# Designing an antibody Fv against a Pantoea DUF4222 protein

The binder covers a patch of strands and loops on the DUF4222 domain-containing protein from Pantoea, a surface rich in arginines and dotted with aromatic side chains. Nothing here is measured: structures and outcomes alike are computed predictions.

Target sequence, possibly one domain of the protein: MITVTECQFLDNGERRIYTLTDSSTVVECPRFPGRTRFRFYDSRNRAIYDRSSCTAMKKGVEQFKKMRGIRS

Starting Fv: VH: QVQLQESGPGLVKPSETLSLTCTVSGGSISGYFWSWIRQPPGKGLEWIGYINTRGVIDYNPSLKSRVTISVDTAKNQFSLNLNSVTAADTAVYYCARSSGLFGSLEGLLGSGDVWGQGTPVTVSS VL: DIVMTQSPLSLPVTPGEPASMSCRSSQSLEDYGVGPELDWYLQKPGQSPQLLIYLIAFRASGVSDRFSGSGSGTNFTLKISRVEAEDVGVYYCMQDFLNLITFGPGTKVDIK

Computed backbone of the complex, before any changes:
């Protein structure tokens, strides 16, 4: 199960960086509308487009945000 | 402040290899994606490829069979080799650090795009 | 292969007036469940390109608030609220799709 191990908020929370258990990264930019809000990167910083991987990573981030009370 | 400078020969004979080097000063080459882009005279921009220091390399499919990009972290440089050149390869060649594009956590601090000045390369007998 | 088109290819402008240009891609990254990576660059005469707008709508550091970007899917727009003489040059859109970078052909902005 892939989960968040570290979170950094930059630019007053306009860029949120989540490091996951497999060393992958999710970047969330709340200013971006809809689906443009998230970017997904593997452990070498290469962008990920694989739907199942992105869904699993986003799920881990959403669970972390809920547990910590982090707003959208 | 980070600066990029292209270096290499300005004239290359047909069928030979074009070799260019980009020297990065005022910052580390680690933690970013580094690109080669070219612009034929009077024409638009064409991406050649990029590299980072974690083993990621991607090339423009139209050039992939002839291009090699490499990085030398000890020299803070990255390089382009384009084999078997023709007159169609005549262009200004730019090196660039891409911000926003594949941005790493380490690269997000004040990192805008940084481009070299460009180096003209002519392929001619 | 992604094909990027830009319209118009030539845009004569008058200082003080608004200007608008568009960029269209042959495919949308939104079909893959992620947002499009769409940037705008300006190349002023005799200079290297410079980033204006990244990720559709966000101005790069130091870029005037006269510039704004918008769009979704395959259709994207760059607007200048009031053109200044220093805005002349060629405007390129750029899209990243499946780790491949493609530039549009450019919109050349000139004073009338």
């Amino acid at each position: 199960m892939i989960t968040v191990t570290e979170c950094q908020f930059l630019d007053n929370g306009e860029r949120r960086i989540y490091t996951l258990t497999d060393s992958s990264t999710v970047v969330e930019c709340p200013r971006f509308p809809g689906r443009t809000r998230f970017r997904f990167y593997d452990s070498r910083n290469r962008a990920i487009y694989d739907r199942s991987s992105c869904t699993a990573m986003k799920k881990g981030v959403e669970q972390f945000k809920k547990m910590r009370g982090i707003r959208s | 402040q980070v600066q990029l400078q292209e270096s290499g020969p300005g004239l290359v004979k047909p069928s030979e290899t074009l070799s260019l080097t980009c020297t990065v000063s005022g910052g580390s080459i680690s933690g970013y994606f580094w690109s080669w882009i070219r612009q034929p005279p009077g024409k638009g921009l064409e991406w050649i490829g990029y590299i980072n220091t974690r083993g990621v390399i991607d090339y423009n499919p139209s050039l992939k069979s002839r291009v090699t990009i490499s990085v030398d972290t000890a020299k803070n440089q990255f390089s382009l080799n384009l084999n078997s050149v023709t007159a169609a390869d005549t262009a200004v060649y730019y090196c660039a650090r891409s911000s926003g594009l594949f941005g790493s956590l380490e690269g997000l601090l004040g990192s805008g795009d940084v481009w070299g000045q460009g180096t003209p390369v002519t392929v001619s007998s | 292969d992604i094909v990027m088109t830009q319209s118009p290819l030539s845009l004569p402008v008058t200082p003080g007036e608004p200007a608008s240009m568009s960029c269209r891609s042959s495919q949308s990254l939104e079909d893959y469940g992620v947002g499009p990576e769409l940037d705008w660059y300006l190349q002023k005469p005799g200079q290297s390109p410079q980033l204006l707008i990244y990720l559709i709508a966000f101005r790069a550091s130091g870029v005037s608030d006269r510039f704004s970007g918008s769009g979704s899917g395959t259709n994207f727009t760059l607007k200048i609220s009031r053109v200044e003489a220093e805005d002349v040059g060629v405007y390129y859109c750029m899209q990243d799709f499946l780790n491949l970078i493609t530039f549009g052909p450019g919109t050349k902005v000139d004073i009338k």

Numbering is sequential along each chain, with no antibody scheme applied. Each mutant is built on and compared with the template, the best design so far.

## Light-chain Glu30 to Leu and Leu98 to Trp

With light-chain Glu30 to Leu and Leu98 to Trp, predicted binding moves sharply downward. In the template, the backbone of Glu30 in CDR-L1 hydrogen-bonds to target Arg35, and Leu98 in CDR-L3 rests against target Tyr49. The mutant cannot be placed reliably on the target. Lost negative charge or an oversized ring could be responsible, but neither mutation is tested alone. Both are dropped.

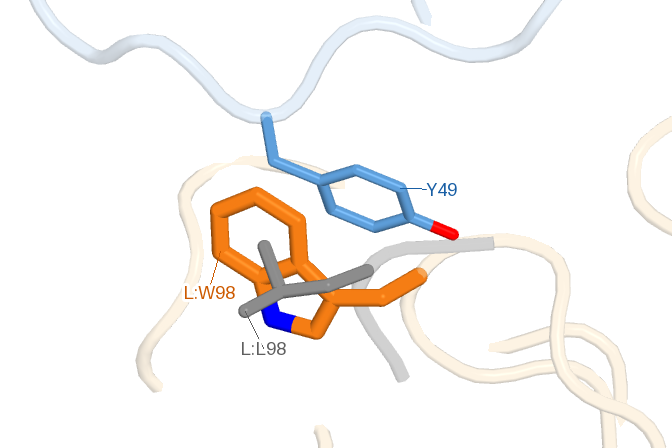
Light-chain Leu98 to Trp beside target Tyr49, with the old side chain gray, the new one orange and the target blue. Here and below, any dashes link polar atoms that lie close in one sampled model; some don't hold up in repeat predictions, and the text doesn't count them.

## Heavy-chain Leu105 to Arg

Were the binder to take on heavy-chain Leu105 to Arg, the expected result would be better binding. This CDR-H3 leucine lies against target Ile17, whereas the arginine finds no steady partner. Light-chain Tyr32 gains packing on target Tyr49, while contacts with target Arg15 and Thr36 are lost. These shifts do not clearly explain the gain. Arg105 joins the template.

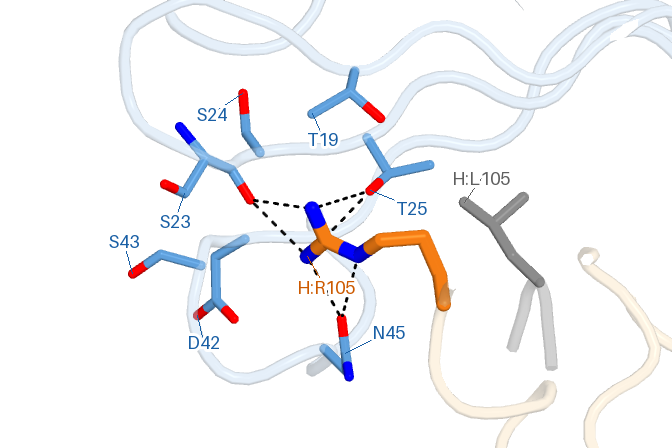
Heavy-chain Leu105 to Arg, with target Ser23, Thr25 and Asn45.

## Heavy-chain Leu109 to Trp

The verdict on heavy-chain Leu109 to Trp is that modelled binding holds about steady. The CDR-H3 leucine only grazes target Asn45, Arg46 and Ala47. Tryptophan instead meets the hydrophobic target residues Leu10 and Ile17, and light-chain Tyr54 engages target Arg15. The added contacts bring no clear advantage, so Leu109 stays.

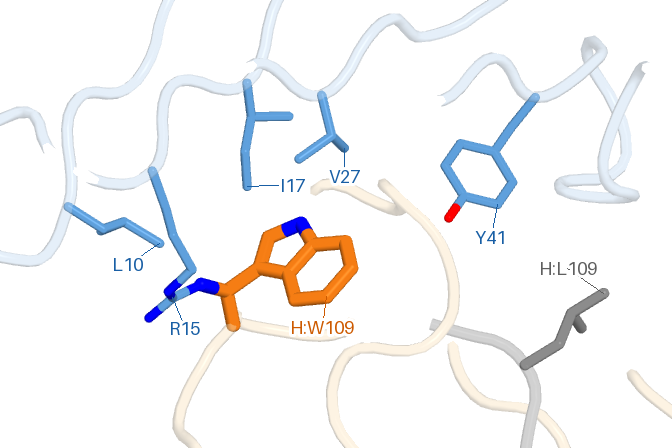
Heavy-chain Leu109 to Trp near target Leu10 and Ile17, with the old binder laid onto the new pose.

## Heavy-chain Ser104 to Leu and light-chain Gly33 to Gln

Heavy-chain Ser104 to Leu with light-chain Gly33 to Gln sends predicted binding upward. In CDR-H3, position 104 trades a faint contact with target Gln8 for faint ones with Glu6 and Asn45. In CDR-L1, Gly33 only brushes target Arg35 and Phe40, while glutamine's longer, polar side chain lies along target Arg51 and hydrogen-bonds to Thr55. Light-chain Glu37 also gains packing against target Arg39. This mutant alone cannot divide the credit, and both mutations are carried forward.

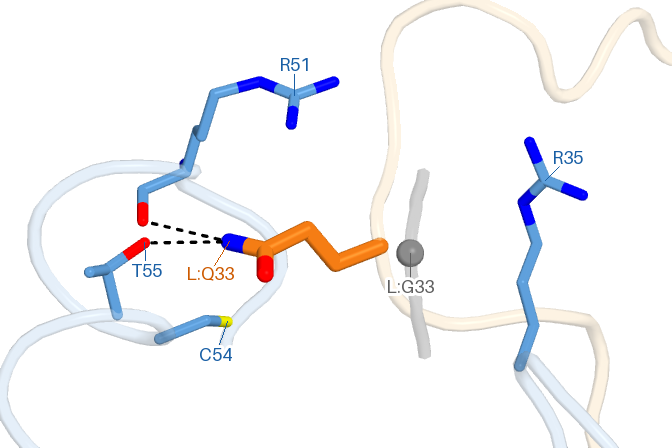
Light-chain Gly33 to Gln, with target Arg35, Arg51 and Thr55.

## Light-chain Phe58 to Leu and Asn99 to Glu

If the binder took on light-chain Phe58 to Leu and Asn99 to Glu, a large loss of binding would be expected. Phe58 in CDR-L2 sits against target Glu14, Arg15, Cys29 and Phe32. Asn99 in CDR-L3 hydrogen-bonds to target Arg46 and the backbone of Ala47. No dependable pose emerges for the mutant, so the damage cannot be traced to either site. The template stands.

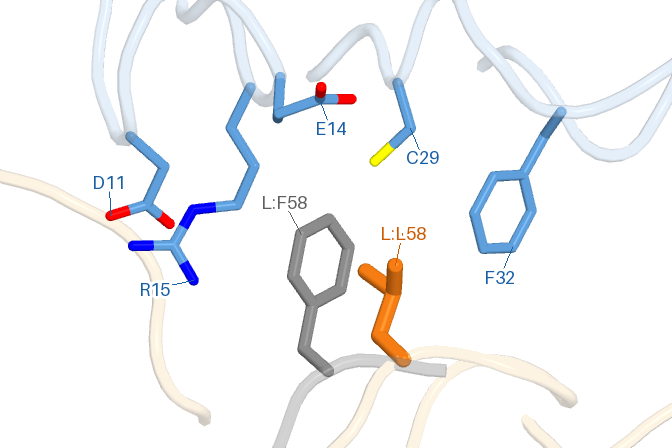
Light-chain Phe58 to Leu, with target Glu14, Arg15, Cys29 and Phe32.

## Light-chain Asp96 to Thr

For light-chain Asp96 to Thr, the computed verdict is weaker binding. Either residue at this CDR-L3 position only skims target Tyr49. Small packing gains appear elsewhere, but heavy-chain Gly55 loses its hydrogen bond to target Arg44, and light-chain Glu37 its packing on target Arg39. Negative charge may be useful near this basic surface even without close contact. Asp96 stays.

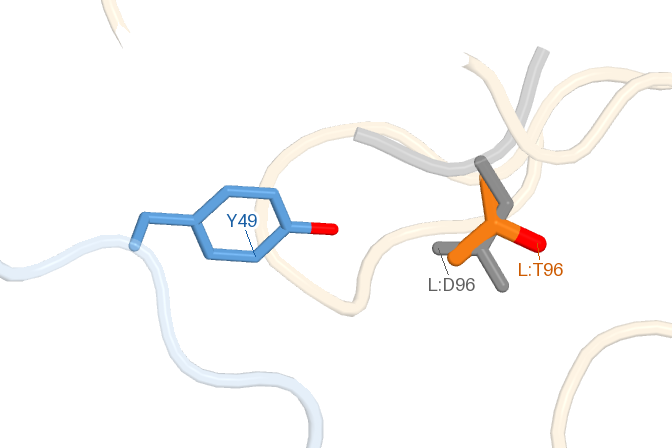
Light-chain Asp96 to Thr, with target Tyr49.

## Light-chain Gln33 to Gly

Returning light-chain Gln33 to Gly moves predicted binding downward. The contacts with target Arg51 and Thr55 vanish, as does the packing of light-chain Glu37 on target Arg39. Because heavy-chain Leu104 is still present, this isolates a contribution from Gln33, which the template keeps.

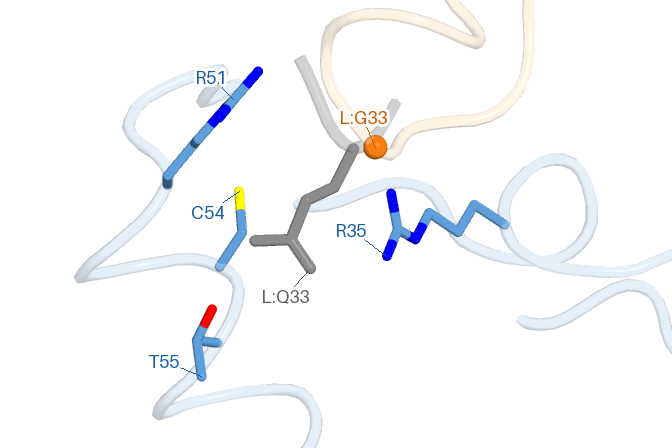
Light-chain Gln33 to Gly, with target Arg35, Arg51 and Thr55.

## Heavy-chain Leu101 to Arg

Were the binder to adopt heavy-chain Leu101 to Arg, predicted binding would hardly change. The backbone of this CDR-H3 leucine hydrogen-bonds to target Arg15, while the arginine merely skirts target Asn45, Arg46 and Ala47. Heavy-chain Leu109 picks up packing on target Arg15, perhaps compensating. The mutation is left out.

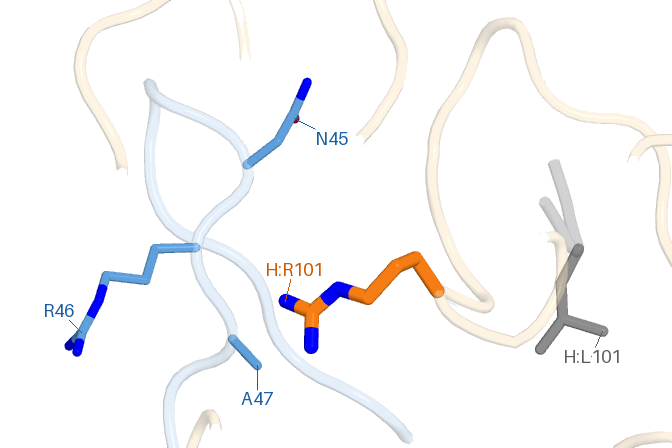
Heavy-chain Leu101 to Arg near target Asn45, Arg46 and Ala47, with the old binder laid onto the new pose.

## Light-chain Asn99 to Lys

The verdict on light-chain Asn99 to Lys is much worse predicted binding. Lysine still lies against target Arg46, but gives up asparagine's hydrogen bonds and brings two positive charges together. Repulsion probably contributes. Since the earlier mutant carrying Glu99 also fares badly, albeit with a second mutation, the fit of the neutral amide may matter too. Asn99 is retained.

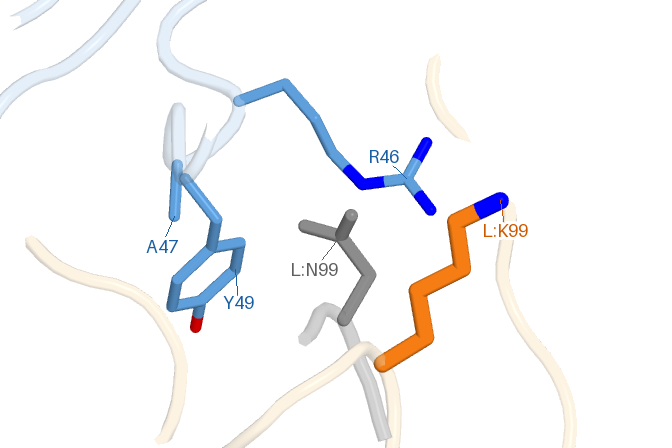
Light-chain Asn99 to Lys, with target Arg46, Ala47 and Tyr49.

## Light-chain Phe58 to Tyr

With light-chain Phe58 to Tyr, the direction of modelled binding is downward. Tyrosine hydrogen-bonds to the backbone of target Glu14 and still touches Cys29, but no longer packs against Arg15 or Phe32. A new salt bridge from light-chain Asp96 to target Arg39 does not rescue the mutant. Accommodating the hydroxyl may pull the ring from its seat. Phe58 remains.

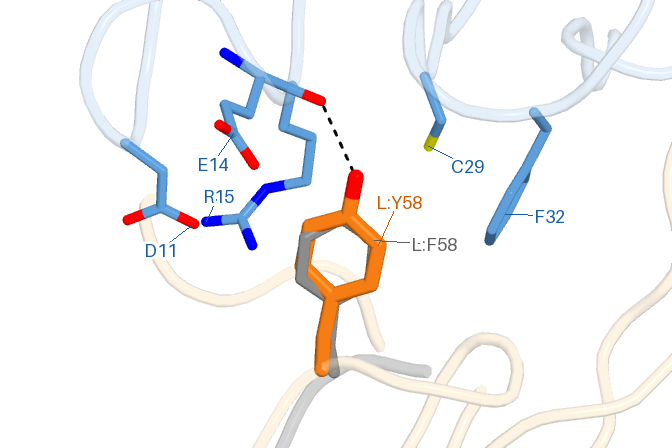
Light-chain Phe58 to Tyr, with target Glu14, Arg15, Cys29 and Phe32.

## Light-chain Asp96 to Tyr

Were light-chain Asp96 changed to Tyr, the expected result would be a loss of binding. Despite its size, tyrosine makes as little contact with target Tyr49 as aspartate does. Elsewhere, hydrogen bonds form to target Asn45 and Tyr49, while packing on Arg51 and Arg39 is lost. Threonine and tyrosine both remove a negative charge, which suggests that the charge is what counts. The template is unchanged.

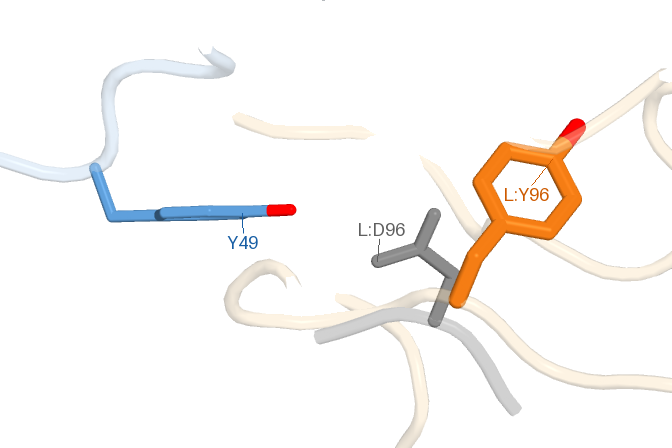
Light-chain Asp96 to Tyr, with target Tyr49.

## Light-chain Gly35 to Leu

For light-chain Gly35 to Leu, the computed verdict is greatly improved binding. This CDR-L1 glycine offers only a backbone hydrogen bond to target Arg35. Leucine nestles among target Cys29, Phe32, Arg37 and Phe38, while its backbone hydrogen-bonds to the Phe38 backbone and to Arg39. Burying a nonpolar side chain there plausibly anchors the loop.

Heavy-chain Arg105 now reaches target Ile17, heavy-chain Leu109 makes a backbone hydrogen bond to target Tyr41, and light-chain Val34 meets target Arg39. Light-chain Gln33 and Glu37 lose their packing on target Arg51 and Arg39, respectively. Leu35 joins the template.

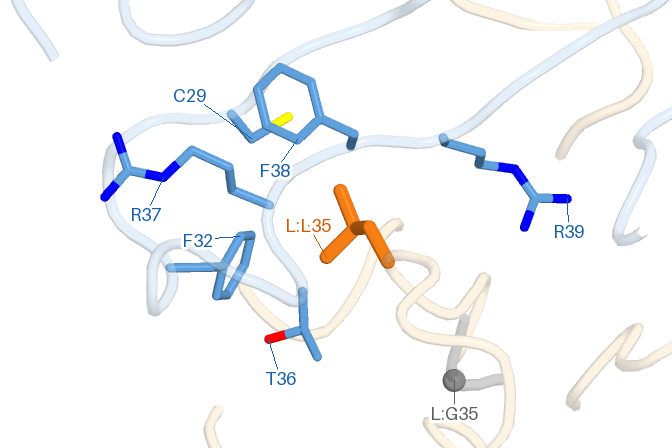
Light-chain Gly35 to Leu near target Cys29, Phe32, Arg37, Phe38 and Arg39, with the old binder laid onto the new pose.

## Heavy-chain Phe33 to Val and light-chain Leu55 to His

Heavy-chain Phe33 to Val with light-chain Leu55 to His sends predicted binding steeply downward. The Phe33 ring in CDR-H1 covers target Asn45 and Arg46, whereas the smaller valine holds no steady contact. Position 55 in CDR-L2 touches the target only lightly, near its Phe32, with either residue. Hydrogen bonds to target Arg44 and Gln8 also disappear. Losing the ring is a plausible cause, though it is not isolated. Neither mutation is kept.

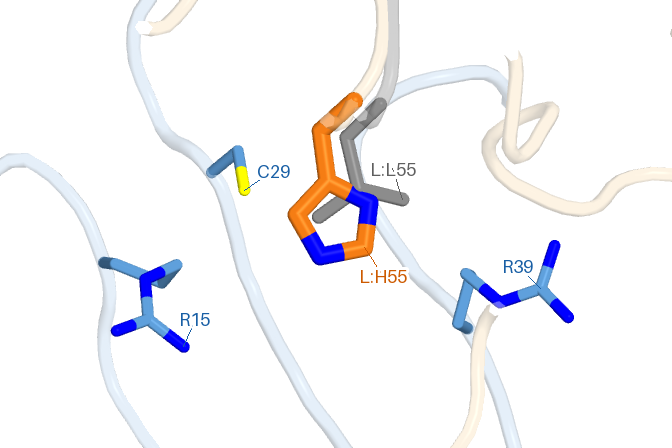
Light-chain Leu55 to His, with target Arg15, Cys29 and Arg39.

## Heavy-chain Asn52 to Asp and Leu108 to Ser

If the binder took on heavy-chain Asn52 to Asp and Leu108 to Ser, modelled binding would weaken. Asn52 in CDR-H2 hydrogen-bonds to the backbone of target Arg44, and Leu108 in CDR-H3 presses against target Thr25, Tyr41 and Asn45. Neither replacement keeps a stable contact. Aspartate lacks the amide donor and serine lacks the nonpolar bulk, so either could account for the loss. Both are dropped.

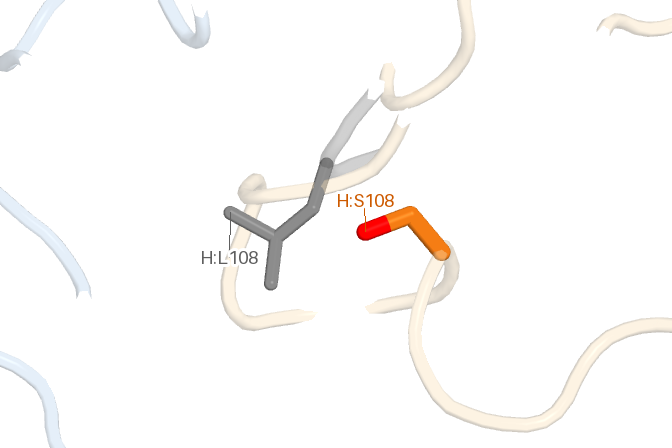
Heavy-chain Leu108 to Ser, with the old binder laid onto the new pose and no target residue near enough to draw.

## Light-chain Val34 to Ile

The verdict on light-chain Val34 to Ile is roughly steady predicted binding. Both branched side chains in CDR-L1 rest on target Arg39, Phe40 and Tyr49, although neighbouring light-chain Leu35 loses its packing on target Phe38. The extra carbon seems tolerated but unrewarded, and Val34 stays.

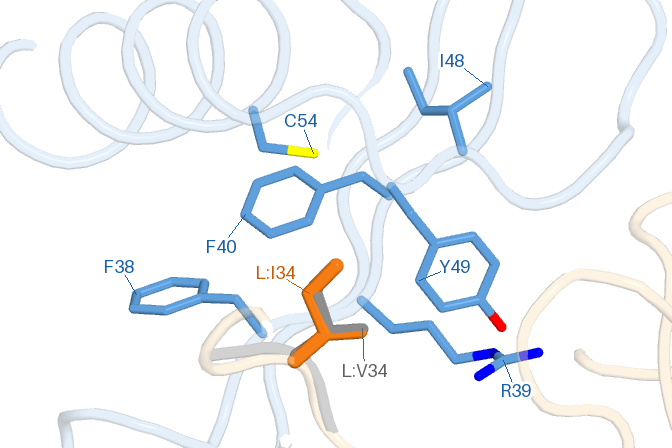
Light-chain Val34 to Ile, with target Phe38, Arg39, Phe40 and Tyr49.

## Heavy-chain Tyr50 to His and light-chain Leu35 to Met

With heavy-chain Tyr50 to His and light-chain Leu35 to Met, predicted binding moves downward. Histidine in CDR-H2 loses tyrosine's marginal contact with target Arg46. Methionine preserves leucine's contacts and adds packing on target Arg39. In the heavy chain, Leu101 gains packing, but Phe33 leaves target Arg46 and Leu104 leaves target Gln8. The contacts do not settle which mutation is responsible, and neither is kept.

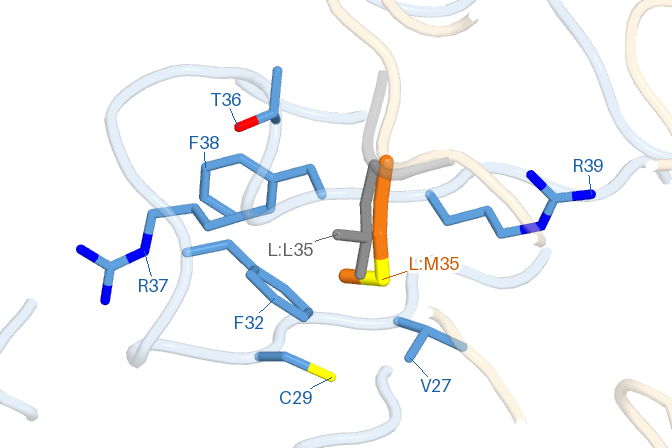
Light-chain Leu35 to Met, with target Cys29, Phe32, Phe38 and Arg39.

## The resulting design

The best design carries heavy-chain Ser104 to Leu and Leu105 to Arg, with light-chain Gly33 to Gln and Gly35 to Leu. It is predicted to bind far better than the starting Fv, through a confidently modelled interface.

Final Fv: VH: QVQLQESGPGLVKPSETLSLTCTVSGGSISGYFWSWIRQPPGKGLEWIGYINTRGVIDYNPSLKSRVTISVDTAKNQFSLNLNSVTAADTAVYYCARSSGLFGLREGLLGSGDVWGQGTPVTVSS VL: DIVMTQSPLSLPVTPGEPASMSCRSSQSLEDYQVLPELDWYLQKPGQSPQLLIYLIAFRASGVSDRFSGSGSGTNFTLKISRVEAEDVGVYYCMQDFLNLITFGPGTKVDIK

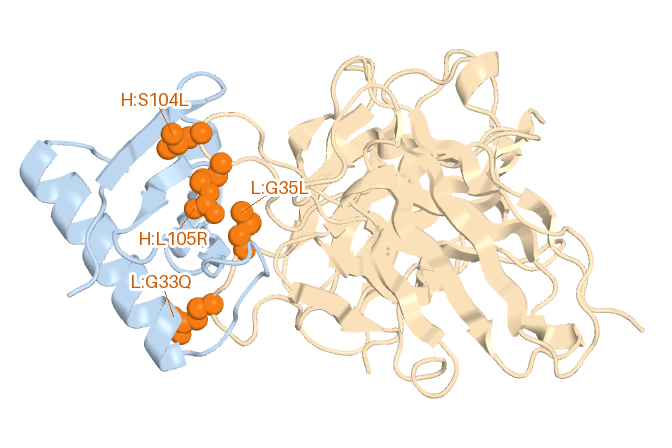
The whole final complex, with the target pale blue, the binder pale orange and side chains that differ from the start as orange spheres.

## What this target wants from a binder

In the light chain, the predictions most strongly favor leucine at 35, against target Cys29, Phe32 and Phe38. Beside it, they accept valine or isoleucine at 34 and prefer glutamine to glycine at 33, although that glutamine ends up on target Arg35 instead of Arg51. They also favor phenylalanine at 58, a neutral amide at 99 for target Arg46 and Ala47, and an acid at 96, which in the final model forms a salt bridge with target Arg39.

In the heavy chain, the favored design holds the target's Arg44 to Arg46 loop with aromatic Phe33, the Asn52 amide and acidic Asp58, while nonpolar Leu104 and Leu108 cover target Gln8 and Tyr41, respectively. None of these is tested alone. Arginine at 105 is favored in its own right, and ultimately packs against target Ile17 and hydrogen-bonds to Ser23, Thr25 and Asn45.

The predictions argue against a positive charge at light-chain 99, a hydroxyl on the ring at light-chain 58 and removal of the acid at light-chain 96. With less certainty, since the evidence comes from paired mutations, they also discourage shrinking heavy-chain Phe33 or Leu108.